Biochemist: The target is a DUF3887 domain-containing protein from Solimonas, possibly just one domain of it. What is the site like?

Structural biologist: It is a face of β-strands with exposed hydrophobic side chains, bordered by charged residues, loops and a helical stretch near the C-terminus. Every structure and binding verdict here comes from a computed model, not a measurement.

Biochemist: The target sequence is: MNFRTAIQTASLALAATLALPASAADPVEDFVQAFNRAERPALTAYVQQNYSAQALQERSAEERVDELLNAHQQLGAIAFQEVSGVSRVSVINVRSSHLVQDADIVLLRDANLPHQITDIYIHPVEPDAVLTAEASR

Our starting design, an 89-residue minibinder, is: DDSLEAVEDFVYPLAGQAPYISPKKIRRYLEIAYRILKKEYRRRGGDRKYAKLIKALKKILKKKKKPSREELREDLRYLREFFRKYLRQ

Computed backbone of the complex, before any changes:
């Protein structure tokens, strides 16, 4: 059994063991807590800790925090359900307190420093009918 | 461009791993890739590279909701070749 399976199976209670080496620097580990705090200082700390320096030069920490705060207004508090991923992309599936549908938190990791992220995308999971209509355009 | 590379890195291994990953999960990942590219397309003012990739993913996602594993594997192989051609530009 690998770390991905353990995270999915045991919720993040077992993910606390993932941070046993006294490191809490994995962006997956801290995201839900920081997002649910929904306060500028907490989100700024998360962004400064987890984004690569290059990504912050391209778009500032302030801009990225604004996006997270806007997403929190849309989703409300979120609850972790599952983490998965392929290559340098991690997908945290969460339940939203505001929406009926779940949401995906998609973390793009730096190609060379995989504990650092270059971007975050937050998408409500669209019903098939809605996605099909968008795709038909 | 890091977003294009990240999406390629995300999608590229799916073609070889299709027997391991359920068709529903593969489709979910393609939908994620599609939405990332659309957002980046808007942010970058309509970059032609993103438009081509978005169109390719759109074609795959418009097919029946429950493709067979064989149909999905063929679509992923085509998409992988599409990404390779795009990088040679």
């Amino acid at each position: 059994m690998n770390f991905r399976t353990a995270i999915q199976t045991a919720s993040l209670a077992l993910a606390a063991t993932l941070a046993l080496p006294a490191s809490a620097a994995d962006p997956v580990e801290d995201f839900v807590q920081a997002f649910n705090r929904a306060e500028r200082p907490a989100l700024t700390a998360y962004v400064q800790q987890n984004y690569s320096a290059q990504a912050l030069q391209e778009r500032s920490a302030e801009e990225r925090v604004d996006e997270l705060l806007n997403a929190h207004q849309q989703l409300g508090a979120i609850a972790f359900q599952e983490v998965s991923g392929v290559s340098r992309v991690s997908v945290i599936n969460v339940r939203s307190s505001h929406l009926v549908q779940d949401a995906d938190i998609v973390l793009l990791r730096d190609a060379n420093l995989p504990h650092q992220i270059t971007d975050i995308y937050i998408h409500p999971v669209e019903p098939d009918a809605v996605l099909t209509a968008e795709a038909s355009r | 461009d890091d977003s294009l590379e990240a999406v390629e890195d995300f999608v590229y291994p799916l073609a070889g791993q299709a027997p391991y990953i359920s068709p529903k999960k593969i489709r979910r990942y393609l939908e994620i890739a599609y939405r990332i590219l659309k957002k980046e397309y808007r942010r970058r003012g309509g970059d032609r590279k993103y438009a081509k990739l978005i169109k390719a993913l759109k074609k795959i996602l418009k097919k029946k909701k429950k493709p067979s594993r064989e149909e999905l594997r063929e679509d992923l192989r085509y998409l992988r070749e599409f990404f390779r051609k795009y990088l040679r530009q």

How do they meet?

Structural biologist: The binder's first helix lays A6, F10 and P13 against target L108, V89 and V86, while its D2 and D9 pair with target R88. The second helix crosses the strands and reaches target L131, and the third touches the target's C-terminal end. This is our baseline until a mutant outranks it.

Biochemist: Does D2→E/D9→T/K58→Y in the binder cost us anything in binding?

Structural biologist: Yes, predicted binding falls sharply. Both first-helix salt bridges to target R88 disappear: E2 drifts away, and T9 makes a backbone hydrogen bond with target S87 instead. In the third helix, Y58 rests on target A135 but lacks the lysine's hydrogen bonds to the target backbone. Leaving R88 unpaired may matter, though the mutations can't be separated.

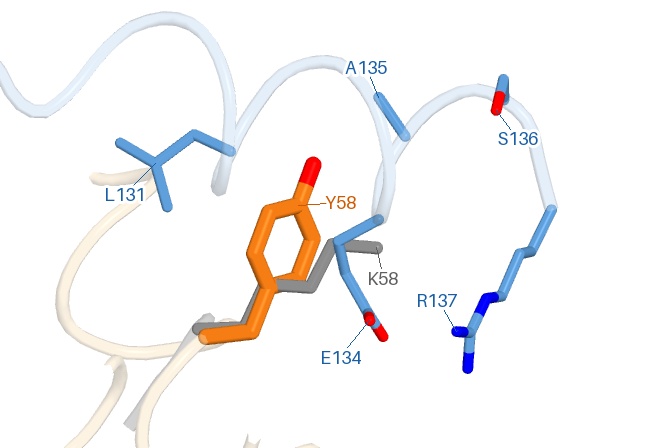
Binder K58→Y near target A135, S136 and R137, with the old side chain gray, the new one orange and target residues blue. Dashes in these pictures mark polar contacts in a single prediction; some don't hold up in repeat predictions, and the text doesn't count them.

Biochemist: If S3→T/E31→R/E40→N were adopted, would it be worth keeping?

Structural biologist: Yes, predicted binding improves, and this becomes the baseline. On the second helix, E31 sits uncomfortably near target D128; R31 turns that repulsion into a salt bridge and still lies against target L131. N40 removes a similar conflict with target D119 while keeping the hydrogen bond to target Y121. T3, like the serine, only grazes the target. Better charge matching is the likely explanation.

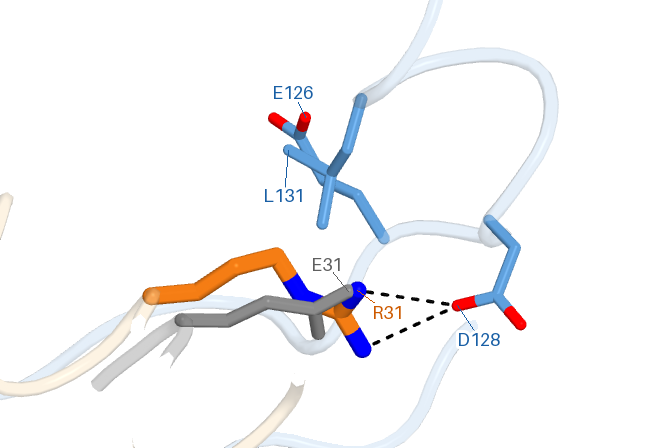
Binder E31→R with target E126, D128 and L131.

Biochemist: Is the effect of T3→I/F10→W/K39→E/N40→M on affinity positive, negative, or null?

Structural biologist: Strongly negative, by prediction. The bulkier W10 keeps target V89 but trades V86 for V106. M40 cannot replace the asparagine's hydrogen bond to target Y121, and E39 hardly reaches the ring that the lysine leans on. I3 has no lasting contact. The grip seems to loosen on both helices.

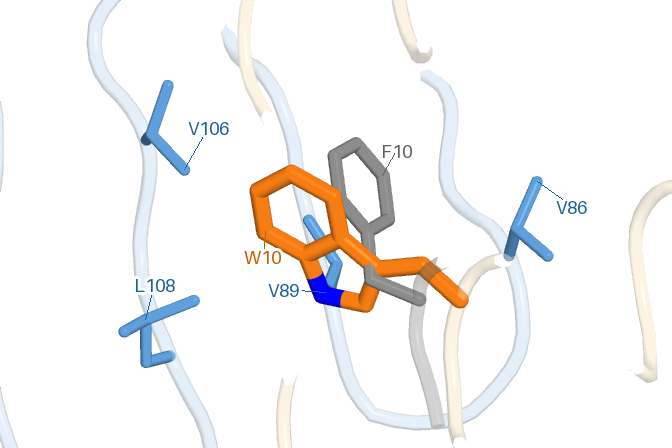
Binder F10→W among target V86, V89, V106 and L108.

Biochemist: Is the D2→Q/R31→T/I36→K/R43→V mutant going to bind worse?

Structural biologist: Yes, it is predicted to be far worse, with no reliable bound arrangement, so I can only reason from the baseline. There, binder D2, R31 and R43 all form salt bridges that neutral replacements cannot make. K36 also puts a charge where isoleucine sits against target Y121.

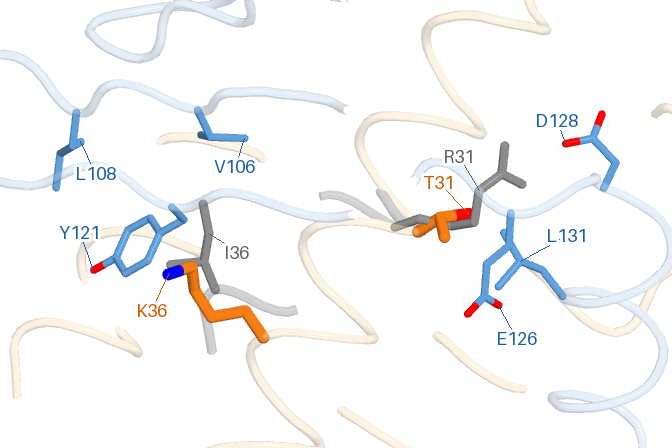
Binder I36→K and R31→T with target Y121, D128 and L131.

Biochemist: Do we give up any binding with K24→L/R28→T/R35→K?

Structural biologist: Yes, a great deal in the model. Position 24 has no persistent contact either way. The short, neutral T28 loses the arginine's salt bridge to target D104. K35 stays against target H123, exchanging a salt bridge with target E134 for a hydrogen bond to the backbone of target P124. I suspect position 28, where the lost interaction goes unreplaced.

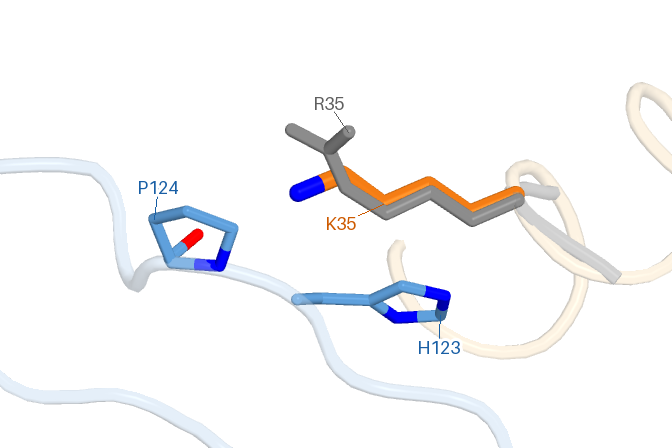
Binder R35→K beside target H123 and P124, with the old binder laid onto the new pose.

Biochemist: Would L14→Y/Q17→R/R31→G be worth keeping?

Structural biologist: No, predicted binding declines. Binder positions 14 and 17 go from brushing target V86 to no stable contact. G31 gives up the bridge to target D128 and most contact with target L131, and glycine generally destabilizes helices. Binder D9 also loses target R88. New contacts along the target's C-terminal end apparently don't compensate.

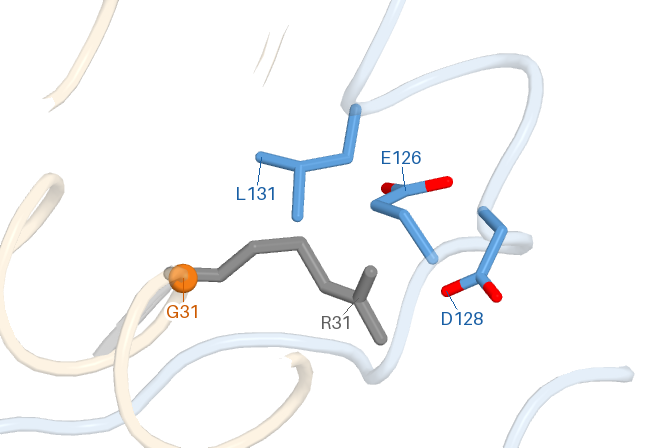
Binder R31→G with target E126, D128 and L131.

Biochemist: Which way does R28→F/I36→R/L61→I move affinity?

Structural biologist: Steeply down in the prediction, and the model cannot place the binder with confidence. Phenylalanine cannot keep the salt bridge to target D104, and position 36 again gets a charge where the baseline has hydrophobic contact with target Y121. Either could be responsible. Binder L61 is only marginally involved in the baseline interface.

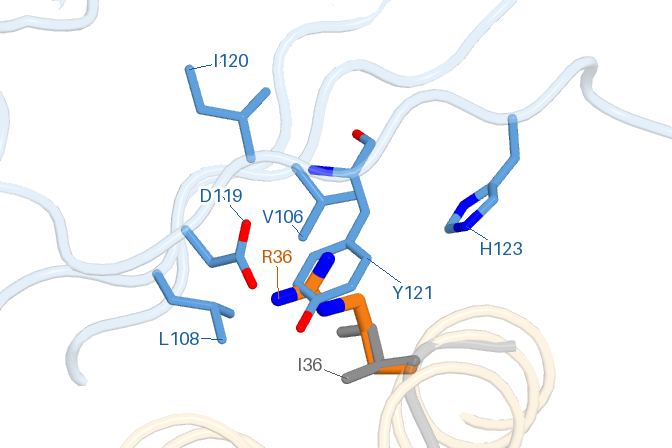
Binder I36→R near target V106, L108 and Y121, with the mutant laid onto the earlier design's pose.

Biochemist: Will the P19→D/R35→K/K39→E/E71→K mutant bind worse?

Structural biologist: No, it is predicted to bind better, and it becomes the baseline. K35 again lies on target H123 and hydrogen-bonds to the backbone of target P124 in place of bridging to target E134. E39 leans on target Y121 as the lysine does. Positions 19 and 71, in a loop and the fourth helix, make no lasting contact, and binder R43 loses its bridge to target D119. The contacts don't explain the gain. Still, R35→K and K39→E each appear in an earlier, poorer mutant, so the accompanying mutations evidently matter.

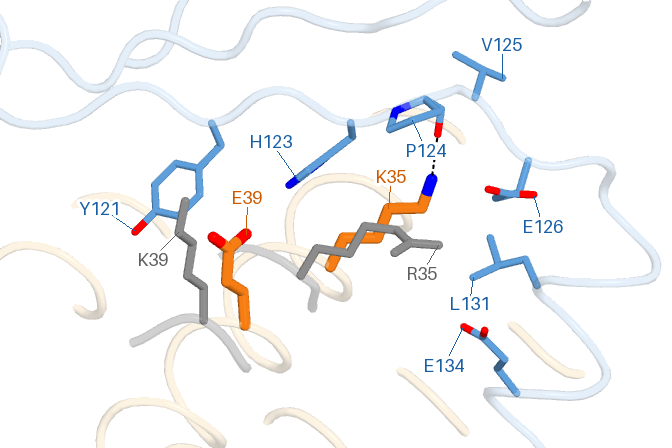
Binder R35→K and K39→E with target Y121, H123, P124 and E134.

Biochemist: Is there a binding cost to R28→T/R31→F/K62→Y?

Structural biologist: Yes, a large predicted one. In this baseline, binder R28 bridges to target E82 and D104, and threonine holds neither. F31 rests on target E126 and L131 but cannot pair with target D128, while Y62 gains contact around target A135. The binder shifts, and its D9 parts from target R88. Added aromatic contact seems a poor trade for those charge pairs.

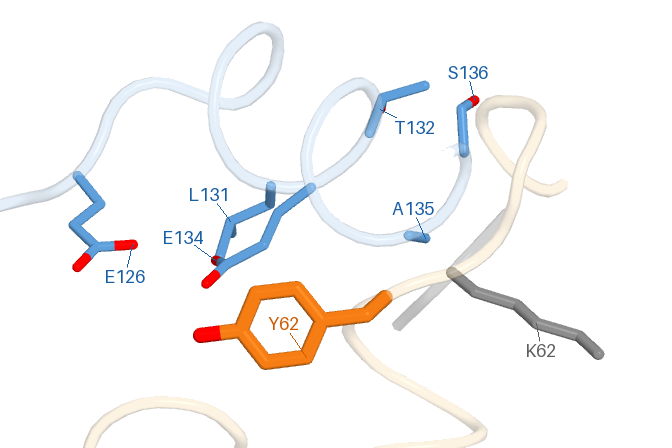
Binder K62→Y beside target L131, E134 and A135.

Biochemist: If we took D2→E/R28→L/E39→I, would we want to keep it?

Structural biologist: No, modelled binding drops heavily. E2 still pairs with target R88 but loses the hydrogen bond to target T118 and approaches the like-charged target D110. I39 preserves contact with target Y121. L28 abandons the salt bridges to target E82 and D104, and binder Y29 loses its hydrogen bond to target S84. Position 28 is again a suspect.

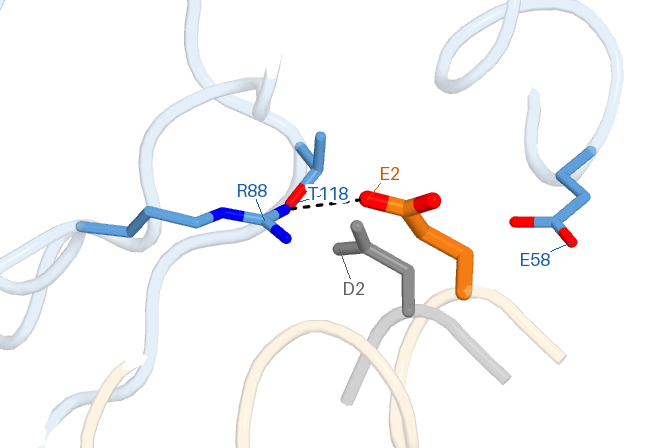
Binder D2→E with target E58, R88 and T118.

Biochemist: Is D9→N/F10→Q/K25→R/K58→R positive, negative, or null for affinity?

Structural biologist: Negative, by a wide predicted margin. R25 keeps the bridge to target E82, and R58 picks up target A135. But neutral N9 forfeits the salt bridge to target R88, and Q10 sets a polar amide against target V86 and V89, which presumably suit phenylalanine better.

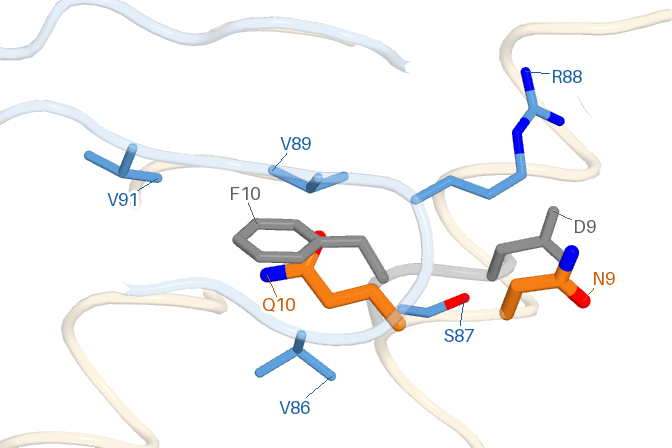
Binder F10→Q and D9→N with target V86, R88 and V89.

Biochemist: Should we expect D9→T/R28→F/I32→Y/K62→T to bind worse?

Structural biologist: Yes, far worse by prediction, with no trustworthy pose. Judging from the baseline, it removes the charges that pair with target R88, E82 and D104. Tyrosine may also crowd the spot where binder I32 nestles against target V91 and V106. Binder K62 has little contact to lose.

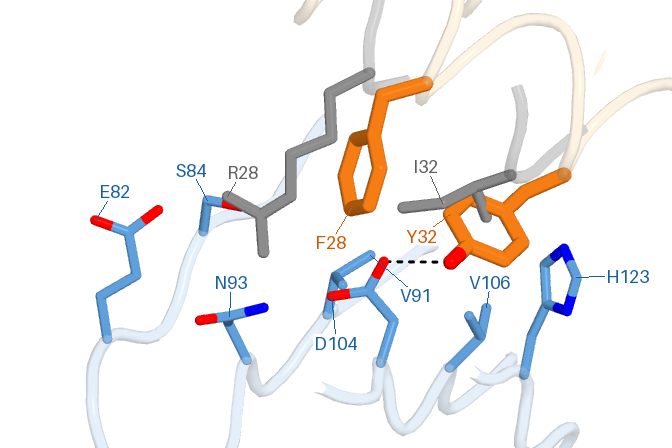
Binder I32→Y and R28→F with target E82, V91, D104 and V106.

Biochemist: Does R28→Y/K62→I/K64→I cost us binding?

Structural biologist: Yes, the predicted loss is large. Y28 touches and hydrogen-bonds to target D104, but the salt bridges there and to target E82 are gone. I62 gains contact with target A135, and loop position 64 stays out of the interface. This suggests that a neutral hydrogen bond is no substitute for positive charge at this acidic patch.

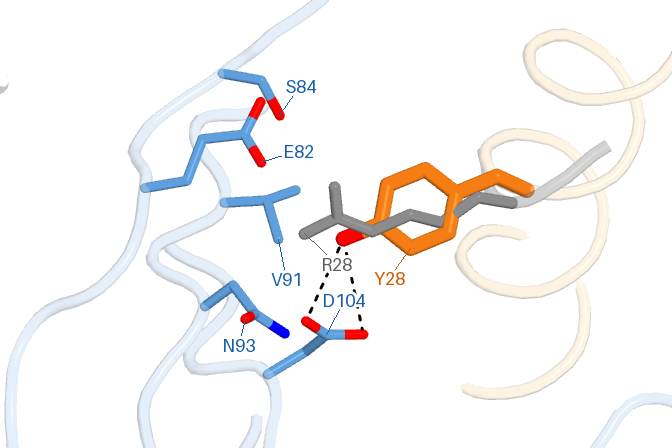
Binder R28→Y with target E82 and D104.

Biochemist: Would A6→L/D9→N/E39→S/L61→R be worth adopting?

Structural biologist: No, computed binding declines sharply. L6 loses the alanine's contact with target L108, perhaps because it doesn't fit. N9 touches target R88 without a salt bridge, and binder D2 lets go of target R88 and T118 too. S39 no longer holds against target Y121, while position 61 still just skims target T132.

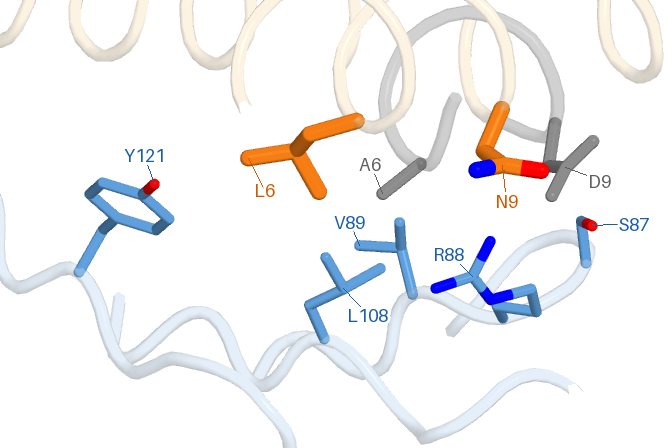
Binder D9→N and A6→L with target R88, L108 and Y121.

Biochemist: What is the effect of D2→N/K25→R/R28→K/K58→L on affinity?

Structural biologist: Roughly null in the prediction, so the baseline stays. K28 keeps the bridge to target D104, and R25 keeps the one to target E82. N2 loses its hold on target R88 and T118, while L58 gains hydrophobic contact with target L131 and A135. Those changes may offset each other, or D2 may be dispensable. Unlike the neutral replacements, lysine at 28 appears tolerated.

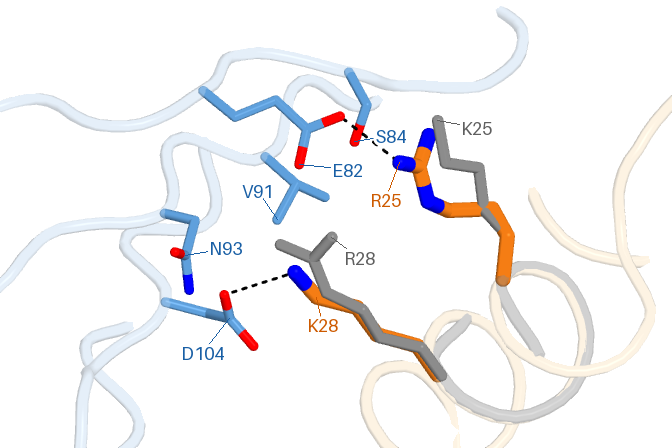
Binder R28→K and K25→R with target E82 and D104.

Biochemist: Is the F10→M/Y29→D/K35→E/K64→Q mutant going to bind worse?

Structural biologist: Yes, much worse in the model. M10 still meets target V86 and V89, but D29 loses the tyrosine's hydrogen bonds to target S84 and the backbone of G85. E35 stays on target H123 yet cannot donate a hydrogen bond to the backbone of target P124. Position 64 remains uninvolved. The binder shifts and its D9 loses target R88; acids added along this already acidic surface may contribute.

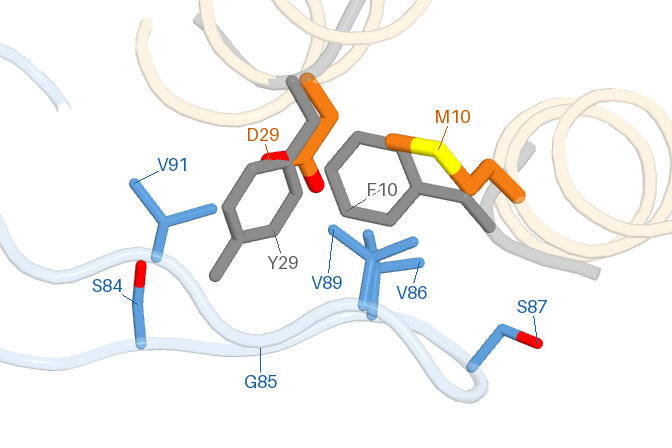
Binder F10→M and Y29→D with target S84, G85, V86 and V89.

Biochemist: Which design comes out best overall?

Structural biologist: The one carrying S3→T/E31→R/E40→N and P19→D/R35→K/K39→E/E71→K. It is predicted to bind better than the start, with a confidently modelled interface.

Its sequence is: DDTLEAVEDFVYPLAGQADYISPKKIRRYLRIAYKILKENYRRRGGDRKYAKLIKALKKILKKKKKPSREKLREDLRYLREFFRKYLRQ

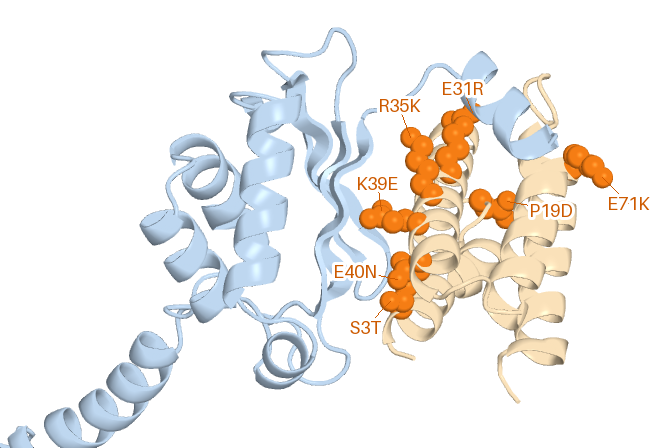
The whole final complex, with the target pale blue, the binder pale orange and side chains that differ from the start as orange spheres.

Biochemist: So what does this target want from a binder?

Structural biologist: The predictions favor a hydrophobic center ringed by matched charges, although mutations always come in groups, so individual roles are inferred. In the center, they favor small A6 against target L108, F10 on target V86 and V89, I32 on target V91 and V106, and I36 on target Y121. Binder Y29 and N40 supply hydrogen bonds to target S84 and Y121, and K35 to the backbone of target P124.

Around the edge, they favor positive side chains at binder 25 and 28, facing target E82 and D104, and arginine at 31, facing target D128. Target R88 is best met by aspartate at binder 9, with D2 seemingly more negotiable. The changes to avoid are neutralizing 9 or 28, putting a positive charge at 36, replacing F10, enlarging 6 or 32, and pointing acids at the target's acids. Extra contact near the target's C-terminus never yields a predicted improvement when those charge pairs are sacrificed.